A binder for the hemerythrin HHE cation binding domain protein of Caenispirillum salinarum has a mixed surface to deal with. The helices at this site display valine, leucine and phenylalanine among many glutamates and a few basic residues, so covering the nonpolar side chains means working close to charges that prefer to stay in water. All structures and binding effects described here, however plausible, are computed rather than measured.

The target sequence is: MSEPTILDDLKSDHEEIRLLAERLQETPDPEKRRVLFSDFKSLLIAHARAEDEVLYKPLKRTTSARLKALEGEEEHDVAEFLATRLKDDDDKGGDAWTARTQVIKEVLDHHMDEEETEIFQAARDIFGEDRLVAMGAQFRELKEDHLRRQV

The starting design is a 76-residue minibinder: GLSKAEFFSRIFPLMAGMLDPTAPDREEGLRFLRILVRRAERAVEEDPDPSERDRRAARATRRRLEATERRFAAAQ

Computed backbone of the complex, before any changes:
């Protein structure tokens, strides 16, 4: 049995991120939505920052993947901006919050779909399986560091 | 689903609606709107056979950015 690679770890995180985003849209209570959003934001930021350092940084050093990696990092920056600057003081009926969380979800769904097709293929073409396994261990460690720093 | 050009063009007005032209972080918000427009334009440029719908979406989104930048400047 082969060991998991960073691509397996990323896909697993993407499944959790999609699930949390769906739960945000299905949770009408403002207090429960704020708690759920905090969990979602923590995972998203830790995932994106660990992915940038471990996967995107080495991809940017390659001629073949540099542009796609830069584009993916821009999408991380957009998602992080949306997640960290969302204001809820105008959210008396919940409509503004709902619209803003929908934008975040749409950006993330697009990013993760492109990543799982284009970036994953680039990583398989460029890195050997042993390196992808090692990158998985690095990703998990760095992601945990980022999660701890947000607490 | 949506093409890349259509996707970034669709996200533009949603993100722009979240921005406040008087907020301290308004320039950072404008930077991200510029990213969306450039991504929509690049998607058309990189497509070997872009549809007219995609070309129109990217051009319209560029025009919306220009109008948004004028609106933000006027709010100063």
């Amino acid at each position: 049995m082969s060991e998991p690679t960073i691509l397996d770890d990323l896909k697993s995180d993407h499944e959790e991120i999609r699930l949390l985003a769906e739960r945000l849209q299905e949770t009408p209570d403002p207090e429960k939505r704020r708690v759920l959003f905090s969990d979602f934001k923590s995972l998203l930021i830790a995932h994106a920052r660990a992915e940038d350092e471990v996967l995107y940084k080495p991809l940017k050093r390659t001629t073949s993947a540099r542009l796609k990696a830069l584009e993916g990092e821009e999408e991380h920056d957009v998602a992080e901006f949306l997640a960290t600057r969302l204001k809820d003081d105008d959210d008396k009926g919940g409509d503004a919050w709902t619209a803003r969380t929908q934008v975040i979800k749409e950006v993330l769904d697009h990013h993760m779909d492109e990543e799982e097709t284009e970036i994953f293929q680039a990583a398989r073409d460029i890195f050997g399986e042993d390196r992808l396994v090692a990158m998985g261990a690095q990703f998990r460690e760095l992601k945990e560091d980022h999660l701890r720093r947000q607490v | 689903g949506l093409s890349k050009a259509e996707f970034f063009s669709r996200i533009f007005p949603l993100m722009a609606g979240m921005l406040d032209p008087t907020a301290p972080d308004r320039e950072e918000g404008l930077r991200f709107l510029r990213i969306l427009v450039r991504r929509a334009e690049r998607a058309v440029e990189e497509d070997p056979d872009p549809s007219e719908r995609d070309r129109r979406a990217a051009r319209a989104t560029r025009r919306r950015l220009e109008a948004t930048e004028r609106r933000f400047a006027a709010a100063q």

In the starting model, the binder's first helix lays nonpolar side chains against target residues including L82, V103, V107 and H110. Its second helix runs from the target's F81 toward the acidic E71 and E75. Each variant is built on the baseline, meaning the best design so far, and is compared with it.

The first variant modeled combines D25E, E28D and F32Y, and it appears to impair binding. In the baseline, loop residue D25 forms a salt bridge with target R85, while on the second helix E28 rests against target F81 and F32 covers D77, V78 and F81. The swaps look conservative, adding a methylene, removing another and adding a hydroxyl. Yet the variant cannot be placed reliably on the target, so no contact identifies the cause.

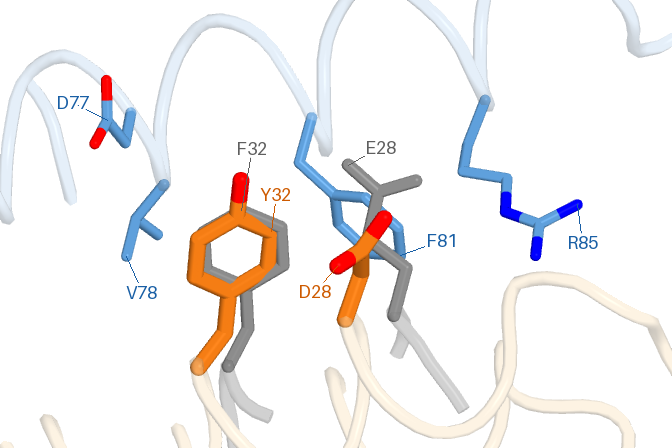
F32Y and E28D beside target D77, V78, F81 and R85, with old side chains in gray, new ones in orange and target residues in blue. Only one of the repeated predictions is pictured each time, with dashes for its possible hydrogen bonds; a bond that most other predictions lack is treated as absent in the text.

The binder bearing M18F is predicted to stick to the target about as well as the baseline. On the first helix, methionine lies against target L82 and R100. Phenylalanine keeps R100, exchanges L82 for A99 and V103, and makes a backbone hydrogen bond to R85. One set of nonpolar contacts seems to compensate for the other, and M18 stays.

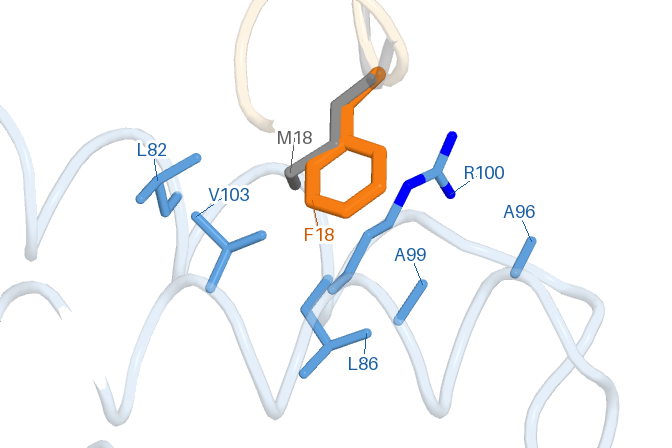
M18F among target L82, A99, R100 and V103.

Relative to the baseline, D25P, E28S and R39K together seem to leave predicted complex formation unaffected. P25 and S28 give up the contacts with target R85 and F81. On the second helix, K39 keeps arginine's salt bridge to target E75 and its hydrogen bond to the E71 backbone, but loses the charge pairing with E71. The lost interactions may be worth little on balance, and the swaps are not kept.

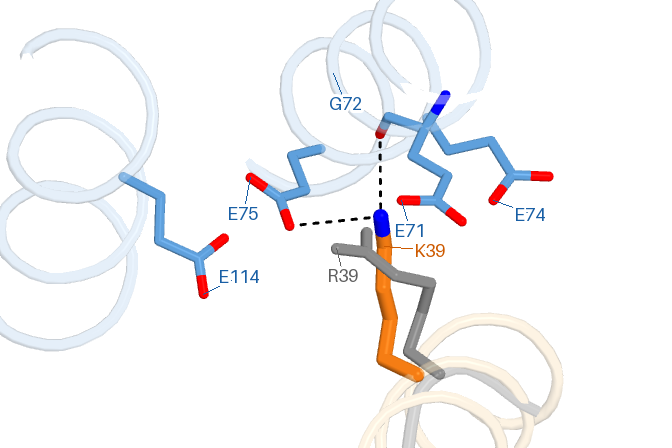
R39K near target E71, E74, E75 and E114.

Following F32S, computed affinity increases greatly over the baseline. The ring that covered target D77, V78 and F81 gives way to a serine that only grazes V78 and F81. Elsewhere, binder I35 reaches target V78, and binder R39 and E46 gain salt bridges to target E114 and K68, respectively, although R39 loses some contact with E71 and E75. A plausible reading is that the ring held the second helix away from a better fit, or shielded the charge of D77 from water. This variant becomes the baseline.

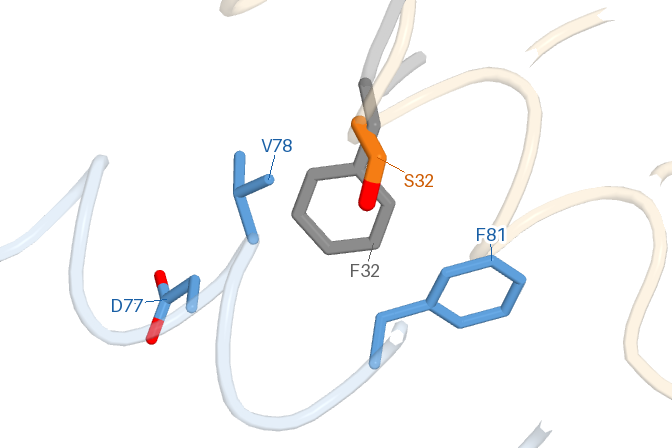
F32S opposite target D77, V78 and F81.

M18L appears to impair binding in the prediction. In the current baseline, methionine touches target L82, R100 and V103. Leucine preserves the backbone hydrogen bond to R85, but its side chain meets only R100. Methionine and phenylalanine both reach nonpolar neighbors here, which suggests that the shorter, branched leucine has the wrong shape for the space. M18 is retained.

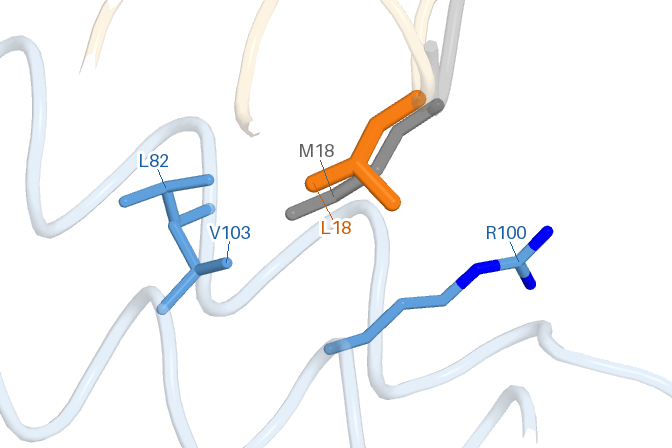
M18L with target L82, R100 and V103.

The predicted affinity conferred by I35Y trails that of the baseline by a wide margin. Isoleucine on the second helix sits against target E74 and V78. Tyrosine keeps both and adds hydrogen bonds to E75 and the E71 backbone, but salt bridges from binder K4, R39 and E46 to target E118, E71 and K68, respectively, disappear. The large ring probably shifts the binder, buying local contacts at the expense of the overall fit. I35 stays.

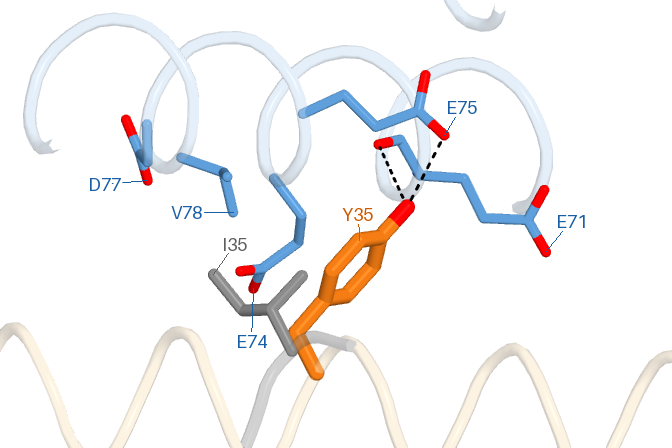
I35Y alongside target E71, E74, E75 and V78.

Modeled next are R38Y, R39H and R42Q, which together appear to impair binding severely. These second-helix arginines pair with target glutamates: R38 with E74, R39 with E71, E75 and E114, and R42 with E71. Their replacements are largely uncharged, and no dependable bound arrangement emerges. Lost charge and poorly fitting rings are both possible causes, and this discarded variant cannot separate them.

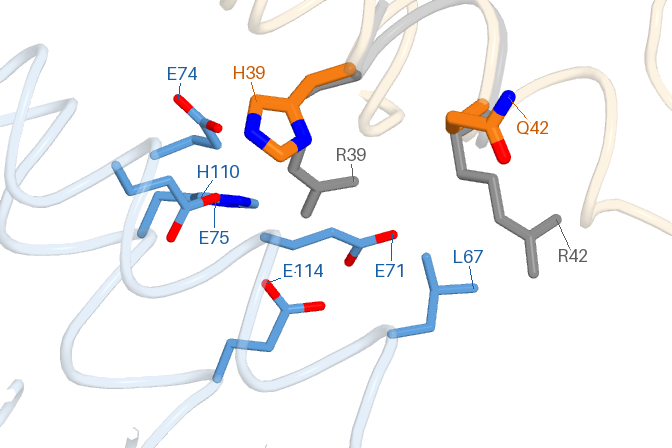
R39H and R42Q near target L67, E71, E74, E75 and E114.

With I35V, R39F and E46M, all on the second helix, the binder is expected to stick far less well than the baseline. V35 still meets target E74 and V78. F39 leans on target E75 without arginine's salt bridges, and M46 loses the pairing with target K68. Binder K4 and R10 also let go of target E118 and E106. A nonpolar ring among carboxylates may be costly, but no single swap can be blamed, and none is kept.

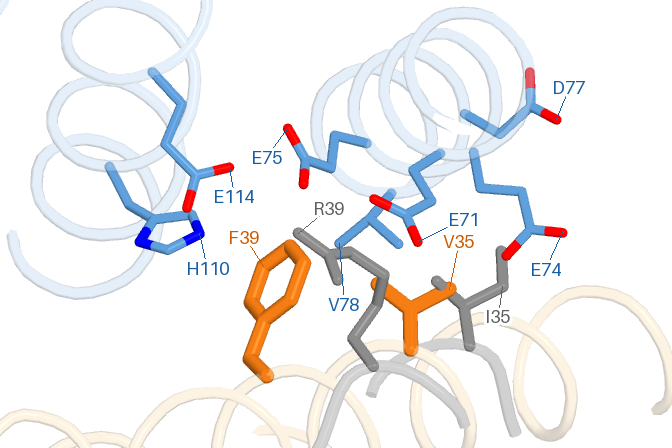
R39F and I35V with target E71, E74, E75, V78 and E114.

Compared with the baseline, A5P, L14K and R71A seem to favor complex formation in the model. Binder positions 5, on the first helix, and 71, on the third, make no lasting target contact before or after. On the first helix, K14 preserves leucine's contact with target V103 and adds a salt bridge to E106, against which binder I11 now also settles. Lysine suits such a boundary because its hydrocarbon stem can cover valine while its charged tip reaches glutamate. That makes L14K the likeliest contributor, though it is not tested alone. All three swaps join F32S in the new baseline.

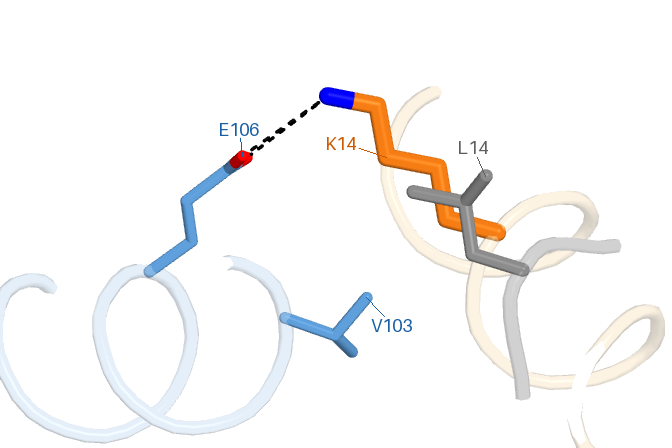
L14K beside target V103 and E106.

After F7H, I11Y and S32Q, predicted affinity falls sharply from the baseline. Beforehand, F7 on the first helix contacts target E106 and H110, I11 touches E106, and S32 now rests on target V78. The variant has no trustworthy docked structure. Crowding at binder positions 11 and 32 is a reasonable guess, as is the loss of nonpolar surface at 7. The baseline stands.

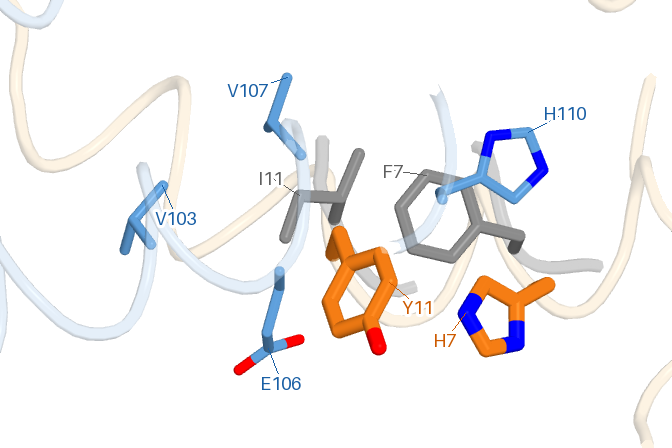
F7H and I11Y, with the variant laid onto the earlier design's pose, near target V103, E106, V107 and H110.

The combination of I11K, M18I and S32I appears to weaken modeled binding greatly. It puts a charge where I11 meets target E106, and branched side chains where M18 spans target L82, R100 and V103 and where S32 meets V78. The complex is too uncertain for new contacts to be read. The result is consistent with the earlier preferences for reach at 18 and small size at 32, without proving either, and the swaps are dropped.

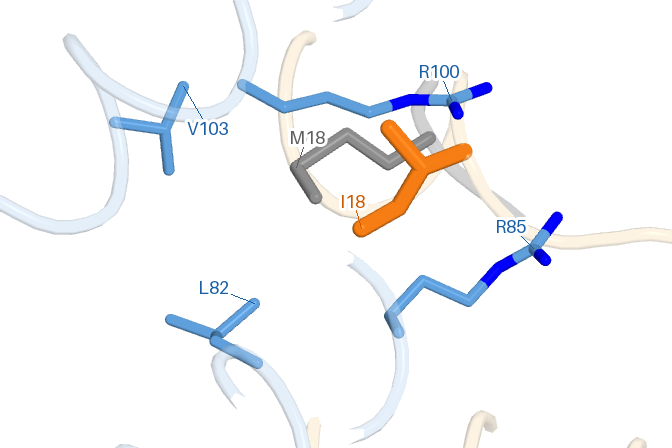
M18I among target L82, R85, R100 and V103.

The affinity computed for I11R, K14N and D25W lies far below the baseline's. R11 gains a salt bridge to target E106, but binder R10 loses its own, and N14 gives up E106 while only brushing V103. In the loop, W25 lies against target F81 and R85 in place of aspartate's salt bridge. The new contacts apparently fail to repay the disruption along the first helix, where F8 also leaves target H110. Nothing carries forward.

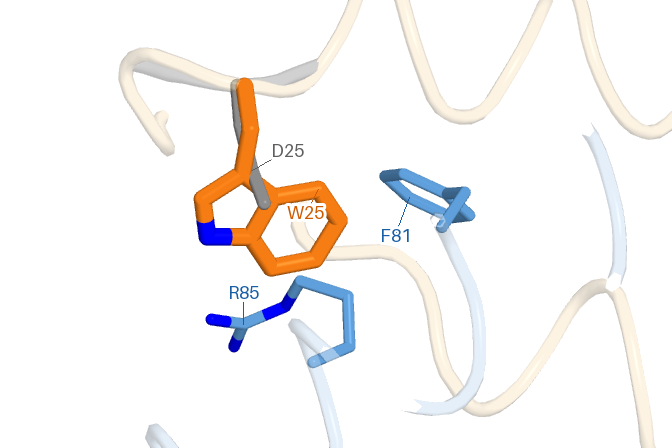
D25W next to target F81 and R85.

Here the model carries R38S, R39V and R42N, and binding appears essentially unaffected. The arginines' salt bridges to target E71, E74, E75 and E114 vanish. S38 has no stable partner, V39 and N42 merely skim the surface, and binder K4 switches from target E118 to E71. Exposed salt bridges often yield little, since each charge must shed water to form them. The baseline is unchanged, but the earlier setback at these positions now looks more like a matter of the replacements chosen than of lost charge.

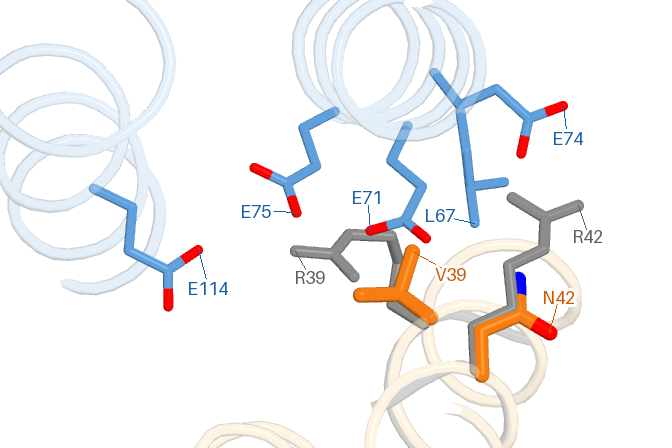
R39V and R42N facing target L67, E71, E74, E75 and E114.

The binder bearing A57L is predicted to hold the target about as well as the baseline. Neither side chain at this third-helix position makes steady contact with the target, so the added nonpolar surface presumably has nothing there to cover. A57 remains.

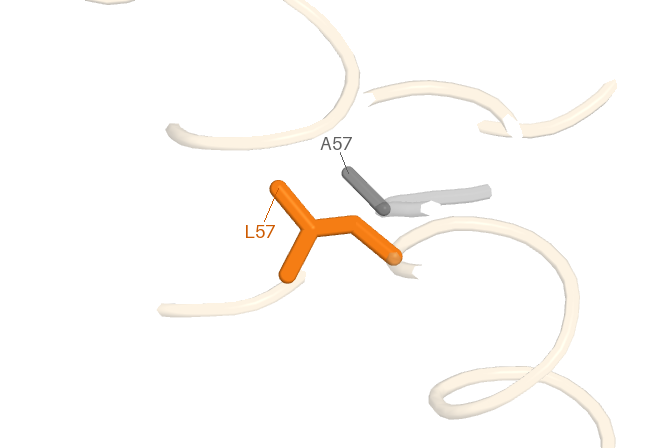
A57L, with no target residue close enough to draw.

Relative to the baseline, D54S seems to make no real difference to computed complex formation. The swap removes a negative charge, which might in principle help against an acidic site. However, neither aspartate nor serine engages the target from this spot on the third helix, and D54 stays.

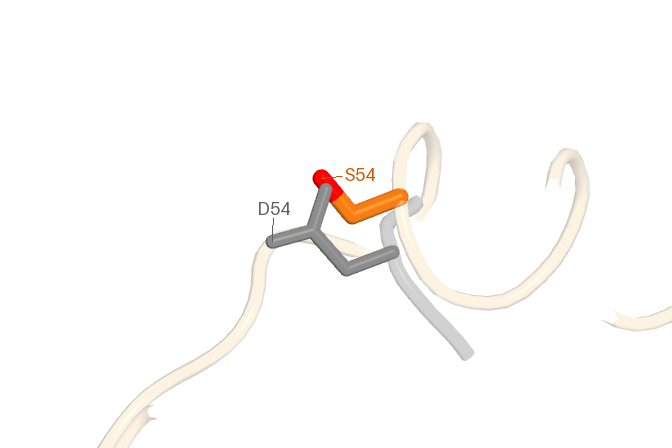
D54S, with no target residue within drawing range.

With F8M, L19Q and I35V, expected affinity decreases from the baseline. F8 on the first helix lies against target H110, and L19 in the loop against target F81, whereas M8 and Q19 hardly reach those rings. V35 retains target E74 and V78, while binder K4 loses its packing against E114 and its salt bridge to E118. Poorer coverage of the target's rings is a likely cost, though the swaps are not separated. All are set aside.

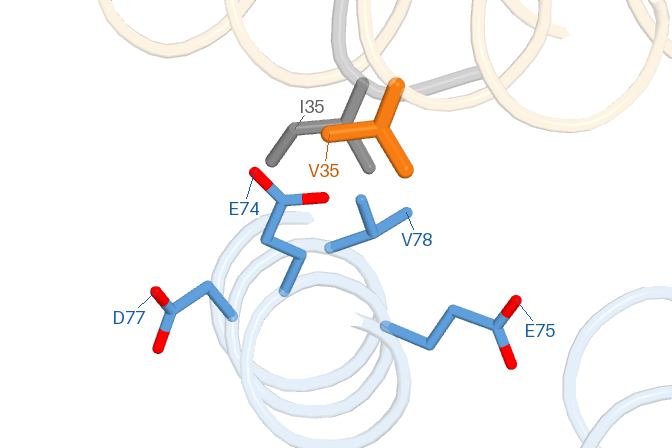
I35V near target E74, E75, D77 and V78.

R64N appears to have no appreciable effect on predicted binding. This third-helix position has no persistent target partner as either arginine or asparagine, so its charge is probably too remote to matter. The baseline keeps R64.

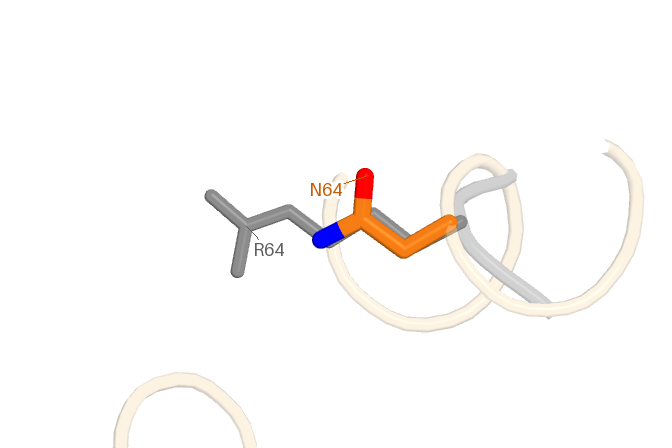
R64N, with no target residue near enough to show.

The modeled affinity conferred by R39V alone roughly equals that of the baseline. Valine stays against target E71 but cannot form arginine's salt bridges to E71, E75 and E114. Binder K4 again moves from target E118 to E71, perhaps compensating in part. R39 is kept, although its many contacts evidently overstate its importance.

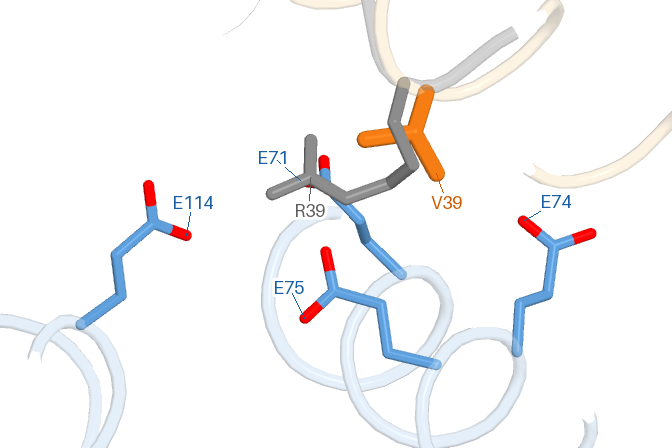
R39V among target E71, E74, E75 and E114.

When F7Q, F8W and I35V are modeled together, they appear to impair binding. Q7 hydrogen bonds to target H110 but loses phenylalanine's contact with E106. W8 adds target V107 to H110, and V35 keeps E74 and V78. Elsewhere, binder M15 leaves target V78, and binder K4 and R31 lose salt bridges to target E118 and D77. Local gains may again have unsettled the wider interface, and the variant is not adopted.

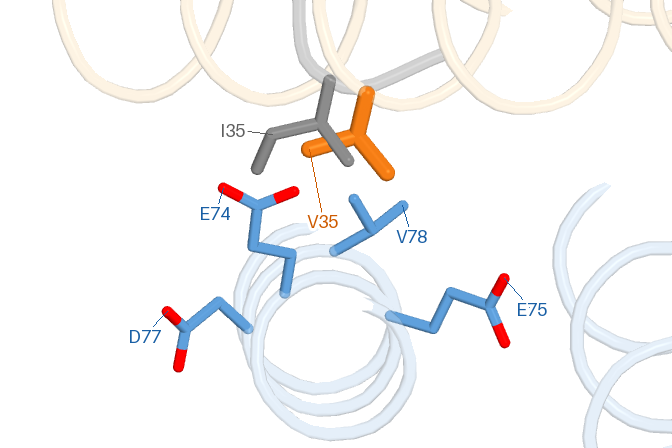
I35V opposite target E74, E75, D77 and V78.

The best design overall carries A5P, L14K, F32S and R71A. It has a confidently modeled interface and is predicted to bind far better than the starting design.

Its sequence is: GLSKPEFFSRIFPKMAGMLDPTAPDREEGLRSLRILVRRAERAVEEDPDPSERDRRAARATRRRLEATERAFAAAQ

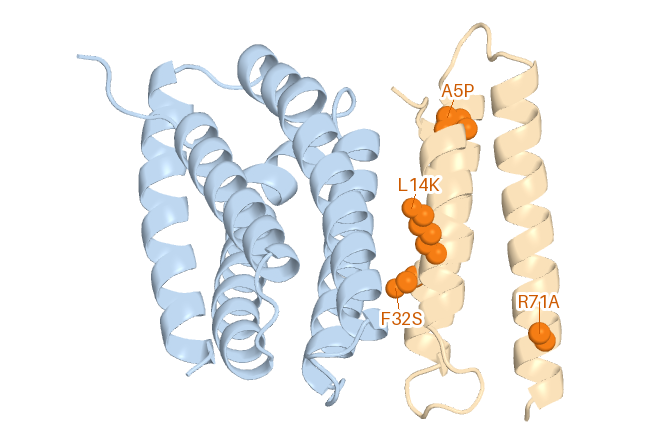
The whole final complex, with the target in pale blue, the binder in pale orange and side chains that differ from the start as orange spheres.

The predictions favor a binder that covers this target's nonpolar residues without crowding them. On the first helix and loop, that means F7 and F8 against target H110, I11 against E106, M15 against V78 and L82, and L19 against F81, although support for these comes from contacts and combined swaps. Binder position 18 does best with a long or broad nonpolar side chain, methionine or phenylalanine rather than leucine. Lysine appears to suit position 14, where it spans target V103 and E106.

On the second helix, the clearest predicted preferences are a small serine at 32 and isoleucine rather than tyrosine at 35, both over target V78. Valine at 35 occurs only in losing combinations, so its own effect is unknown. The binder's arginines at 38, 39 and 42 complement the target's glutamates but can give way to smaller neutral residues, and the third-helix swaps tested alone change little. The models argue against bulky side chains at 32 and 35, less certainly against rings at 39, and against adding a local contact at the cost of the fit elsewhere.